# Designing a nanobody against a Straboviridae internal head protein

Target, the internal head protein (possibly one domain of it): MKTFDEFLNESKDFSVEFQYRFSKYDEIEGYRAVIIGSKNENDVVDVIEAKDLKTILNSSKFKKFNISKAIVAKTEVNLNSKDIEKALKSTL

Starting nanobody, numbered sequentially along the chain: QVQLVETGGGLVQAGGSLRLSCATSGFTGDPYFEGWYRQAPGKERELVASIINGVFKVYADSVKGRFTISRDNAKNTISLEMNSLKPDDTAVYYCNIDDRGSFGKTNWGQGTQVTVSS

This is the structural model for those sequences.
Amino acid sequence: MKTFDEFLNESKDFSVEFQYRFSKYDEIEGYRAVIIGSKNENDVVDVIEAKDLKTILNSSKFKKFNISKAIVAKTEVNLNSKDIEKALKSTL
Amino acid sequence: QVQLVETGGGLVQAGGSLRLSCATSGFTGDPYFEGWYRQAPGKERELVASIINGVFKVYADSVKGRFTISRDNAKNTISLEMNSLKPDDTAVYYCNIDDRGSFGKTNWGQGTQVTVSS
Repeated sequence: MKTFDEFLNESKDFSVEFQYRFSKYDEIEGYRAVIIGSKNENDVVDVIEAKDLKTILNSSKFKKFNISKAIVAKTEVNLNSKDIEKALKSTL
Repeated sequence: QVQLVETGGGLVQAGGSLRLSCATSGFTGDPYFEGWYRQAPGKERELVASIINGVFKVYADSVKGRFTISRDNAKNTISLEMNSLKPDDTAVYYCNIDDRGSFGKTNWGQGTQVTVSS
């Protein structure tokens, strides 16, 4: 049974912005997903990091959100690891 | 070049408190992401607290209600106030900042050790 908070998040449309996270040696170390509220694009409601995109996309923390829009560098992208990675690489 | 220096770590009894500070220099522009991470031996570095867009504070579930992140713009410092410390909080703590969109590279400092004994 889902918690009340999980139910509320599933009924809302959220955006997610993806970013690289770099090591101190300027190497890609992982990924950051910034969860943005549906009514106010400046409202950040959660931040999720992992060393690979599939870990974020499959995590229970991420799956709580009904994501209607995924963004890389102000550009909308399909919400899958291949397209997100392709868009992230183009920012380099 | 952005430089980050973490201070304030130490040895503390369980239930105790510590305040970490992160001195920042060399950053130009408004930071989008400011965060505190920790890394325990044999574990991956994890994000424990962050400030997004200068206003939104987000915490890992394991530290909510116990840790508080803040920024002092006059001193160019990011602080992490840690209360009700537990042995599981033992780690090297790192701060980090970056620009919106992750297009610039970030820098990490050496970190500061926090050890919580039972």

Every structure and binding effect described here is computed, and none has been measured.

## Mutant 1

In the binder, Tyr32 (CDR1) grazes target Glu17, Gln19 and Val34, while Asp98 and Arg100 (CDR3) form salt bridges with target Arg32 and Glu17, respectively. Does changing Tyr32 to Arg, Asp98 to Ser and Arg100 to Lys weaken binding?

Prediction: Yes, greatly. No reliable pose emerges. Serine cannot keep the salt bridge, which may contribute, but the three effects cannot be separated.

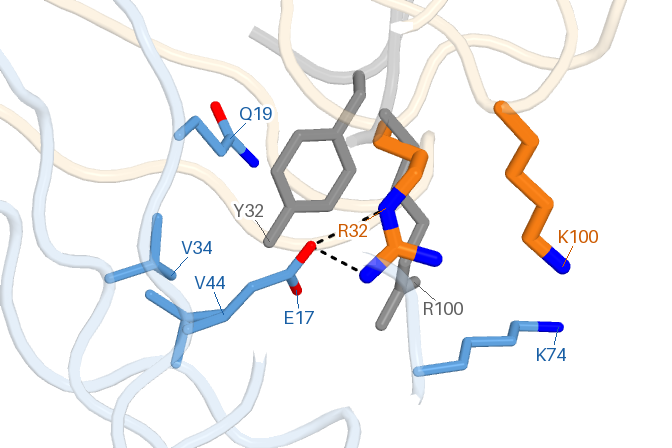
Tyr32 to Arg and Arg100 to Lys near target Glu17, Gln19 and Val34, with old side chains gray, new ones orange and target residues blue. The close-ups each come from a single predicted structure, whose polar contacts are dashed; the text goes by what most predictions agree on, which may be fewer bonds.

## Mutant 2

Binder Gly104 (CDR3) lightly brushes target Phe22. Would Gly104 to Tyr be worth keeping?

Prediction: No, binding declines. The tyrosine finds no lasting contact, and binder Phe103 loses target Ala73. The added bulk may unsettle its large neighbour.

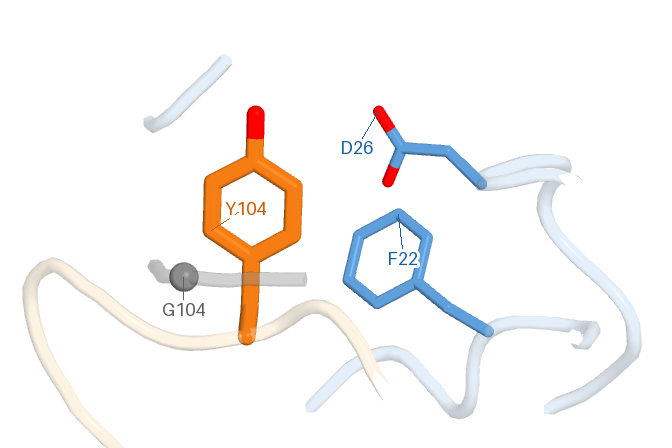
Gly104 to Tyr, with target Phe22 and Asp26.

## Mutant 3

Binder Asp30 (CDR1) has no stable target contact, and Thr106 (CDR3) skims target Ser23 and Asp26. Do Asp30 to Tyr and Thr106 to Asn impair binding?

Prediction: Yes, binding is impaired. Asn106 lies against target Phe22 and hydrogen-bonds to its backbone, binder Tyr32 gains target Gln19, and Tyr30 engages nothing. These contacts do not explain the decline.

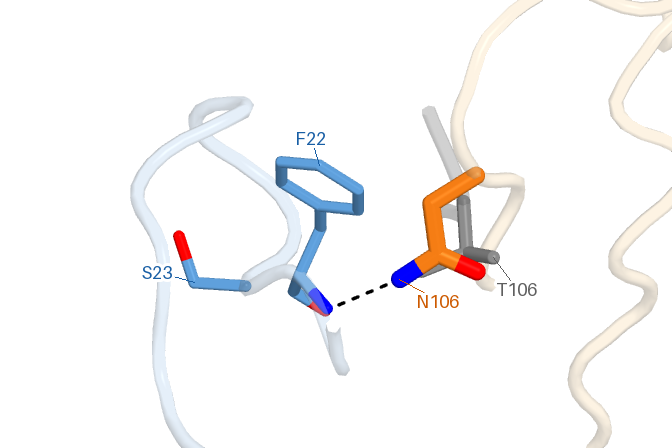
Thr106 to Asn, with target Phe22 and Ser23.

## Mutant 4

Binder Phe33 (CDR1) rests against target Arg32. In CDR3, Gly101 has no lasting contact, and Ser102 hydrogen-bonds to target Gln19. Do Phe33 to Trp, Gly101 to Tyr and Ser102 to Thr make a better binder than the parent sequence?

Prediction: No, a poorer one. Trp33 adds target Val47 and Tyr101 grazes target Lys74, but Thr102 lets go of Gln19. Binder Phe103, Lys105 and Trp108 also lose contacts, suggesting a disturbed CDR3.

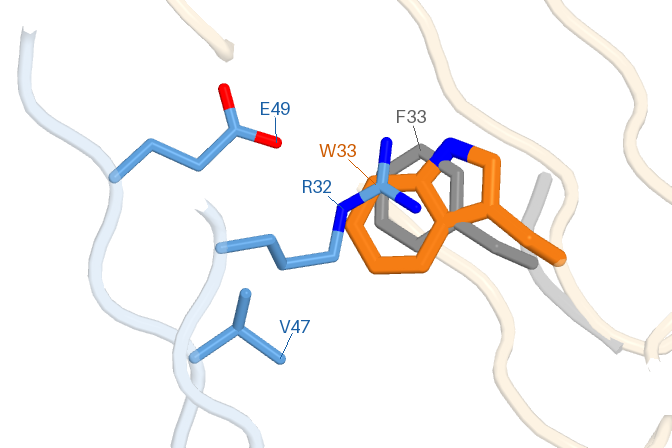
Phe33 to Trp, with target Arg32, Val47 and Glu49.

## Mutant 5

Binder Phe56 (CDR2) covers target Asn42, Asp43 and Val44, Arg100 pairs with target Glu17, and Phe103 meets target Ala73 and Thr91. Does changing Phe56 to Leu, Arg100 to Lys and Phe103 to Asn weaken binding?

Prediction: Yes, severely. The complex has no dependable pose. Removing two aromatic rings may cost packing, though no single replacement can be blamed.

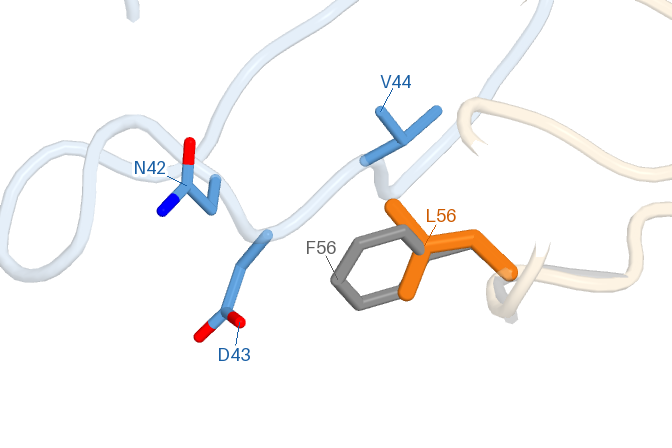
Phe56 to Leu, overlaid on the parent's pose, with target Asn42, Asp43 and Val44.

## Mutant 6

Binder Asp30 makes no steady contact with the target. Is Asp30 to Tyr worth adopting alone?

Prediction: No, binding declines sharply. No convincing pose is found, and contacts offer no explanation. Aspartate might support the shape of CDR1, although the decline is milder with Asn106 present in mutant 3.

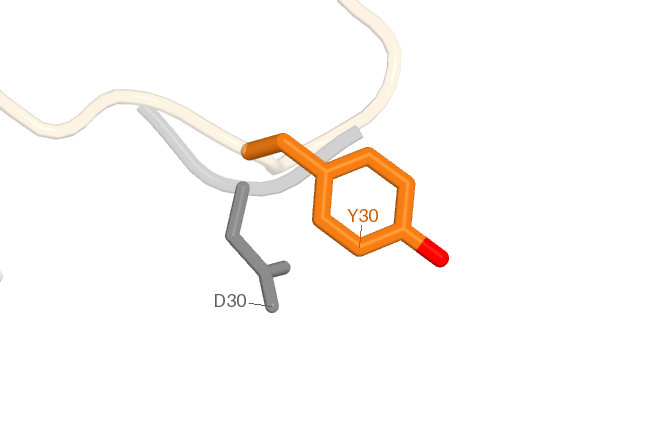
Asp30 to Tyr, overlaid on the parent's pose, with no target residue near enough to draw.

## Mutant 7

Binder Ile52 (CDR2) sits against target Val44 and Val47. Does Ile52 to Leu impair binding?

Prediction: Yes, badly. The binder's placement becomes uncertain. Leucine matches isoleucine in size but branches differently, so this hydrophobic patch seems sensitive to shape.

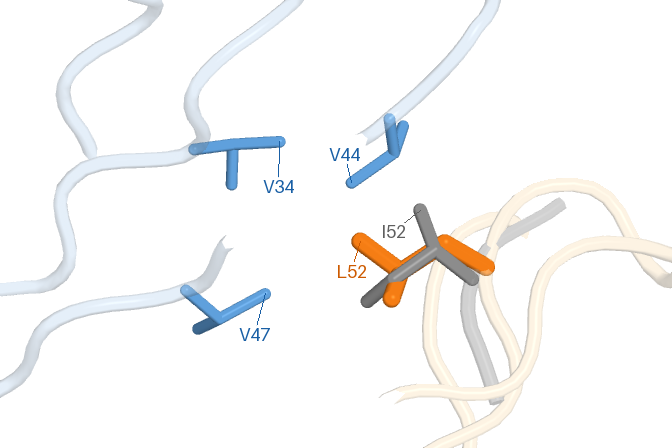
Ile52 to Leu, with target Val34, Val44 and Val47.

## Mutant 8

Binder Tyr32 brushes target Glu17, Gln19 and Val34, Ser50 (CDR2) grazes target Val47, and Ser102 bonds to target Gln19. Do Tyr32 to His, Ser50 to Asp and Ser102 to Val improve on the parent sequence?

Prediction: No, this is a much poorer binder. It settles into no trustworthy pose. A charge beside Val47 and the missing serine hydroxyl at 102 are both plausible costs.

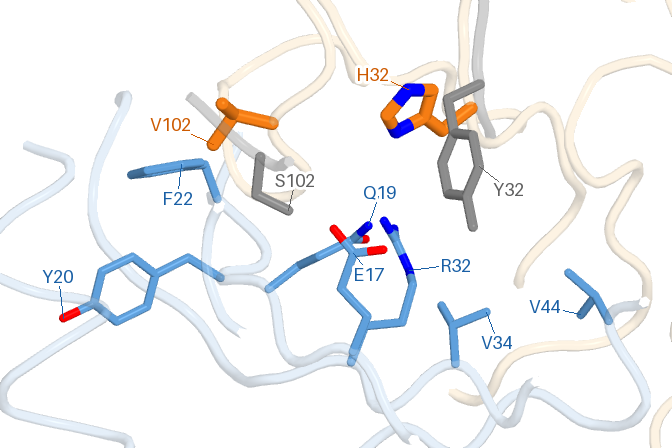
Tyr32 to His and Ser102 to Val, overlaid on the parent's pose, with target residues including Glu17, Gln19 and Val34.

## Mutant 9

Binder Phe56 covers target Asn42 to Val44, Phe103 meets target Ala73 and Thr91, and Gly104 brushes target Phe22. Does changing Phe56 to Lys, Phe103 to Thr and Gly104 to Ser weaken binding?

Prediction: Yes, it does. Lys56 keeps only Val44, Thr103 just reaches Thr91, and Ser104 holds nothing. The lost packing probably outweighs a new hydrogen bond from binder Asn53 to target Asn42.

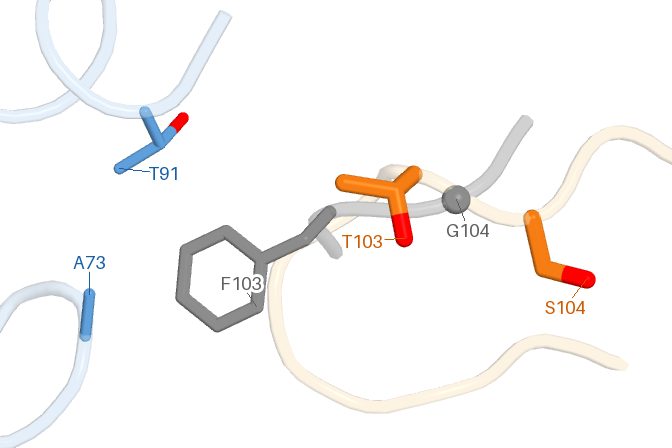
Phe103 to Thr and Gly104 to Ser, with target Ala73 and Thr91.

## Mutant 10

Binder Phe33 leans on target Arg32, Val58 (CDR2) on target Asp46 and Val47, and Ser102 on target Gln19. Would Phe33 to Leu, Val58 to Phe and Ser102 to His be worth keeping?

Prediction: No, binding falls steeply. No credible pose remains. Lost ring contact with Arg32 or crowding at 58 or 102 could be responsible.

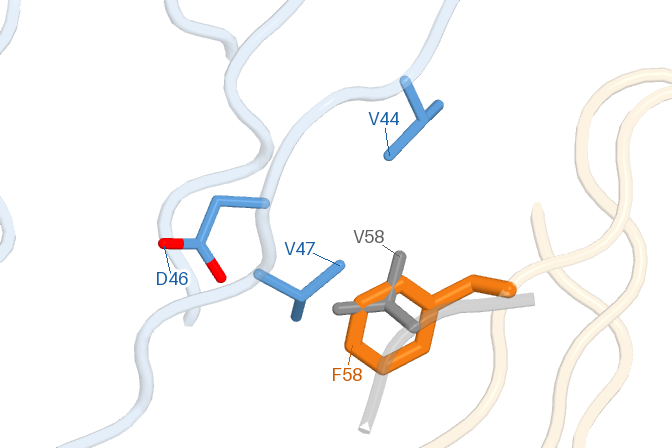
Val58 to Phe, with target Val44, Asp46 and Val47.

## Mutant 11

In the binder's CDR3, Phe103 meets target Ala73 and Thr91, Gly104 brushes target Phe22, and Thr106 skims target Ser23 and Asp26. Do Phe103 to Ser, Gly104 to Tyr and Thr106 to Asn impair binding?

Prediction: No, they improve it, and this becomes the parent sequence. The new residues touch only lightly: Ser103 and Tyr104 at target Phe22, Asn106 at target Lys24 and Asp26. However, binder Asp99 gains a backbone hydrogen bond to target Gln19, and Arg100 now lies against target Glu17. Since Tyr104 alone is unfavorable, the gain probably depends on the combination, perhaps with Ser103 making room.

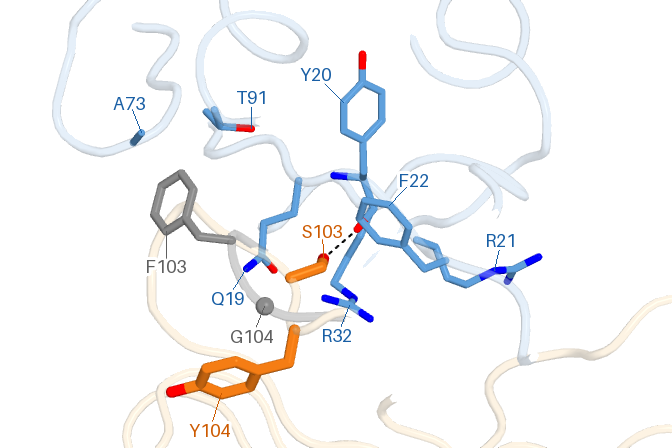
Phe103 to Ser and Gly104 to Tyr, with target residues including Phe22, Ala73 and Thr91.

## Mutant 12

Binder Phe56 now covers target Asp43 and Val44, Arg100 pairs with target Glu17, and Ser102 grazes target Gln19 and Thr91. Do Phe56 to Leu, Arg100 to Gln and Ser102 to Asp give a better binder?

Prediction: No, a far poorer one. Its pose cannot be assigned reliably. Losing a ring and a salt bridge together may be too costly.

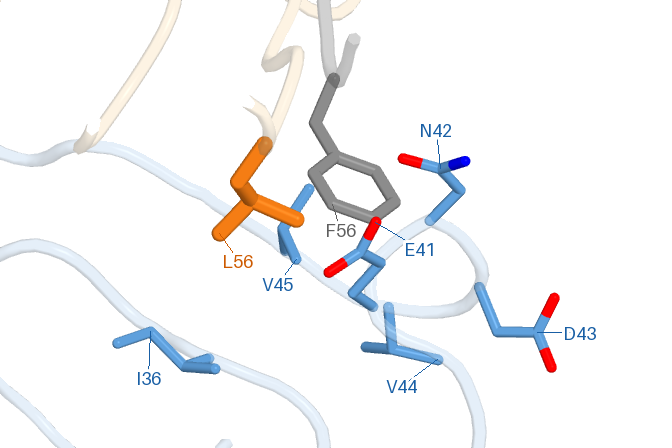
Phe56 to Leu, with target residues including Asn42, Asp43 and Val44.

## Mutant 13

Binder Val58 contacts target Asp46 and Val47, Arg100 pairs with target Glu17, and Ser103 brushes target Phe22. Does changing Val58 to His, Arg100 to Thr and Ser103 to Glu weaken binding?

Prediction: Yes, greatly. His58 keeps both contacts, but Thr100 releases Glu17 and Glu103 grazes target Asp26, a like charge. The binder shifts, Ile52 loses target Val47, and Asp99 loses its bond to target Gln19. A more negative CDR3 may suit these acidic neighbours poorly.

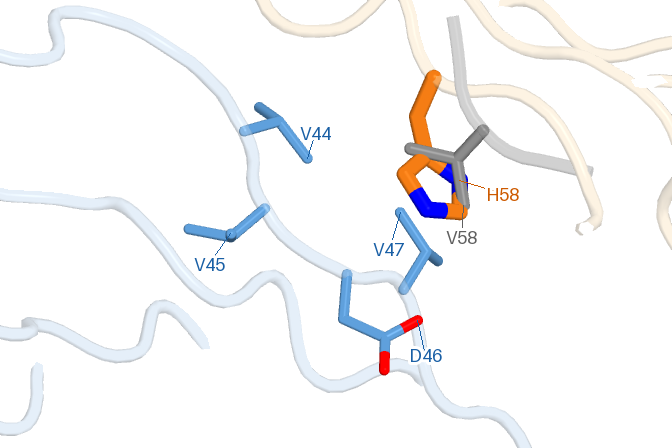
Val58 to His, with target Val44 to Val47.

## Mutant 14

In the binder's CDR2, Ile52 meets target Val44 and Val47, Asn53 has no lasting contact, and Phe56 covers target Asp43 and Val44. Are Ile52 to Val, Asn53 to Ser and Phe56 to Tyr worth keeping?

Prediction: Not especially; binding barely changes, and the parent sequence stays. Tyr56 hydrogen-bonds to the backbone of target Asn42, and Asn106 to that of target Phe22. Val52 loses Val47, Ser53 stays unengaged, and the contacts that Asp99 and Arg100 gained in mutant 11 disappear. Gains and losses appear to cancel.

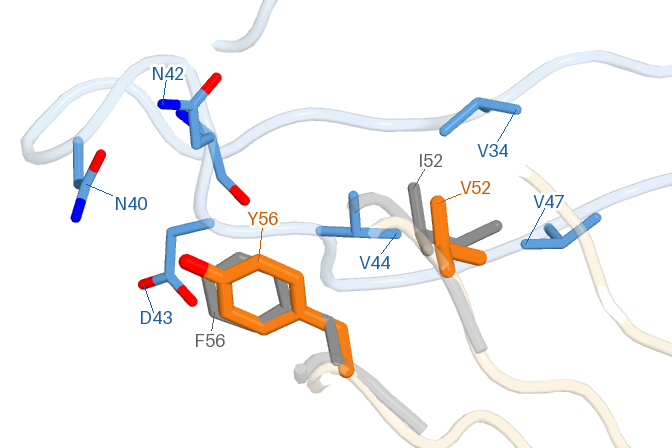
Phe56 to Tyr and Ile52 to Val, with target residues including Asn42, Val44 and Val47.

## Mutant 15

Binder Ser50 grazes target Val47, while Asn53 holds nothing steadily. Do Ser50 to Arg and Asn53 to Leu impair binding?

Prediction: Yes, severely. No reliable pose forms. As in mutant 8, a larger, charged residue at 50 may fit poorly beside Val47, though neither mutant isolates that effect.

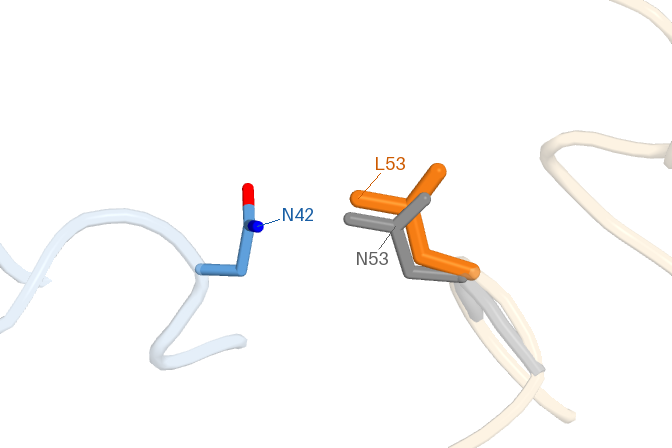
Asn53 to Leu, overlaid on the parent's pose, with target Asn42.

## Mutant 16

Binder Ile52 sits against target Val44 and Val47, and Asp99 (CDR3) has a backbone hydrogen bond to target Gln19. Do Ile52 to Trp and Asp99 to Glu give a better binder?

Prediction: Yes, and it becomes the parent sequence. The pose shifts, with Trp52 spanning target Arg32, Val34, Val44 and Val47. Binder Tyr32 bonds to target Gln19, and Asn53 to the backbone of target Asn42. Glu99 has no lasting contact, Arg100 loses target Glu17, and Lys105 loses target Asp26. The broad ring plausibly drives the gain by covering more nonpolar surface, although it is not tested alone.

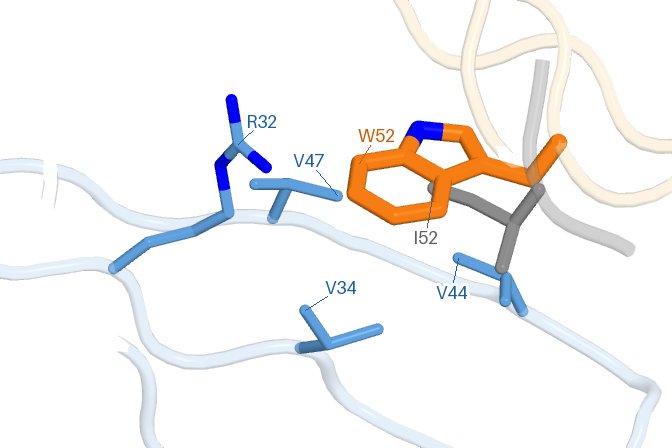
Ile52 to Trp, with target Arg32, Val34, Val44 and Val47.

## Mutant 17

Binder Asn53 bonds to the backbone of target Asn42, Val58 contacts target Asp46 and Val47, and Asp98 now only grazes target Arg32. Does changing Asn53 to Asp, Val58 to Thr and Asp98 to Glu weaken binding?

Prediction: No, binding looks unaffected, and the parent sequence is retained. Thr58, shaped like valine, keeps both contacts. The longer Glu98 forms a salt bridge with Arg32 and binder Lys105 regains target Asp26, perhaps offsetting the bond that Asp53 loses.

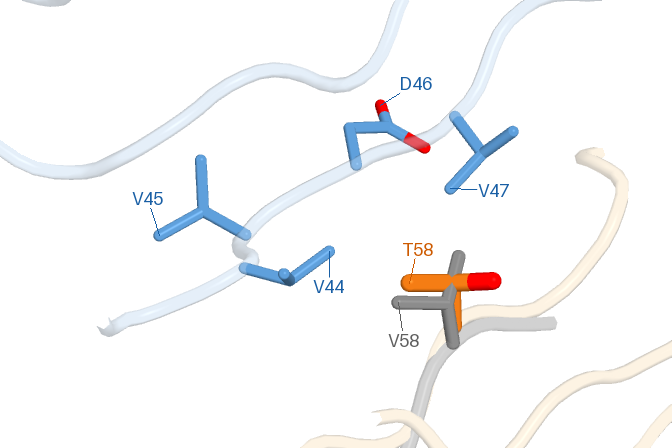
Val58 to Thr, with target Val44 to Val47.

## Mutant 18

Binder Asn53 hydrogen-bonds to the backbone of target Asn42. Would Asn53 to His alone be worth keeping?

Prediction: Yes, binding improves, so it is kept. His53 rests against Asn42 instead of bonding to its backbone. A polar ring may cover this target loop better than a small amide does.

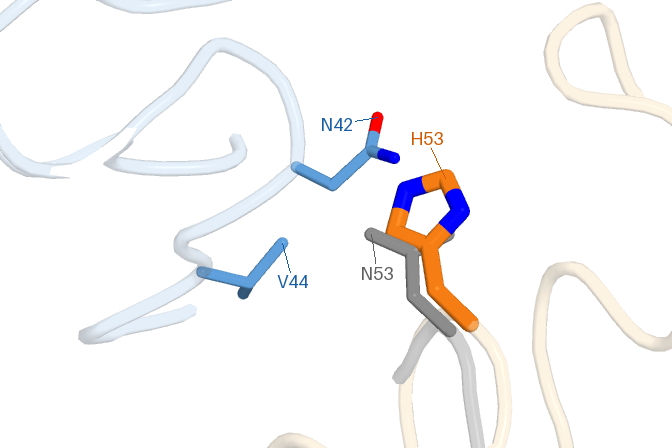
Asn53 to His, with target Asn42 and Val44.

## What the target wants from a binder

Mutant 18 is the best design, predicted to bind far better than the start and with a confidently modelled interface. It carries Ile52 to Trp, Asn53 to His, Asp99 to Glu, Phe103 to Ser, Gly104 to Tyr and Thr106 to Asn.

Final sequence: QVQLVETGGGLVQAGGSLRLSCATSGFTGDPYFEGWYRQAPGKERELVASIWHGVFKVYADSVKGRFTISRDNAKNTISLEMNSLKPDDTAVYYCNIDERGSSYKNNWGQGTQVTVSS

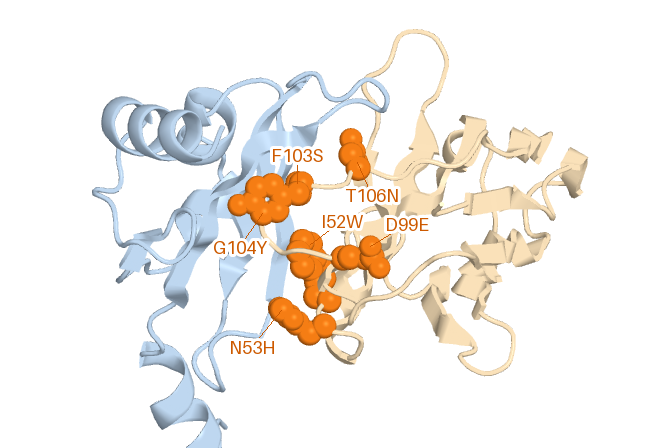
The final complex, with the target pale blue, the binder pale orange and side chains that differ from the start as orange spheres.

The predictions favor a ring-rich CDR2 over the target's valine patch and the adjoining loop. That means a broad aromatic at binder 52 for target Arg32, Val34, Val44 and Val47, histidine at 53 for target Asn42, and phenylalanine or perhaps tyrosine at 56 for target Asn42 to Val44. A compact valine or threonine suits 58. In CDR1, the final model has Phe33 against target Arg32 and Tyr32 bonded to target Gln19.

The binder's framework, never varied here, supplies complementary chemistry. Tyr37 hydrogen-bonds to target Arg32 and Glu49, Glu44 pairs with target Lys51, and Arg45 pairs with target Glu29. Leu47 covers target Val47 and Glu49, and Trp108 meets target Lys24. In CDR3, the predictions favor Ser103, Tyr104 and Asn106 as a set, with Asn106 bonding to the backbone of target Phe22.

They disfavor leucine at binder 52 and tyrosine at 30, even though 30 makes no steady contact. Charged residues at 50, nonaromatic residues at 56, and replacements of Arg100 or Ser102 also appear only in mutants predicted to bind worse. Those always come with other changes, so they call for caution without establishing a cause.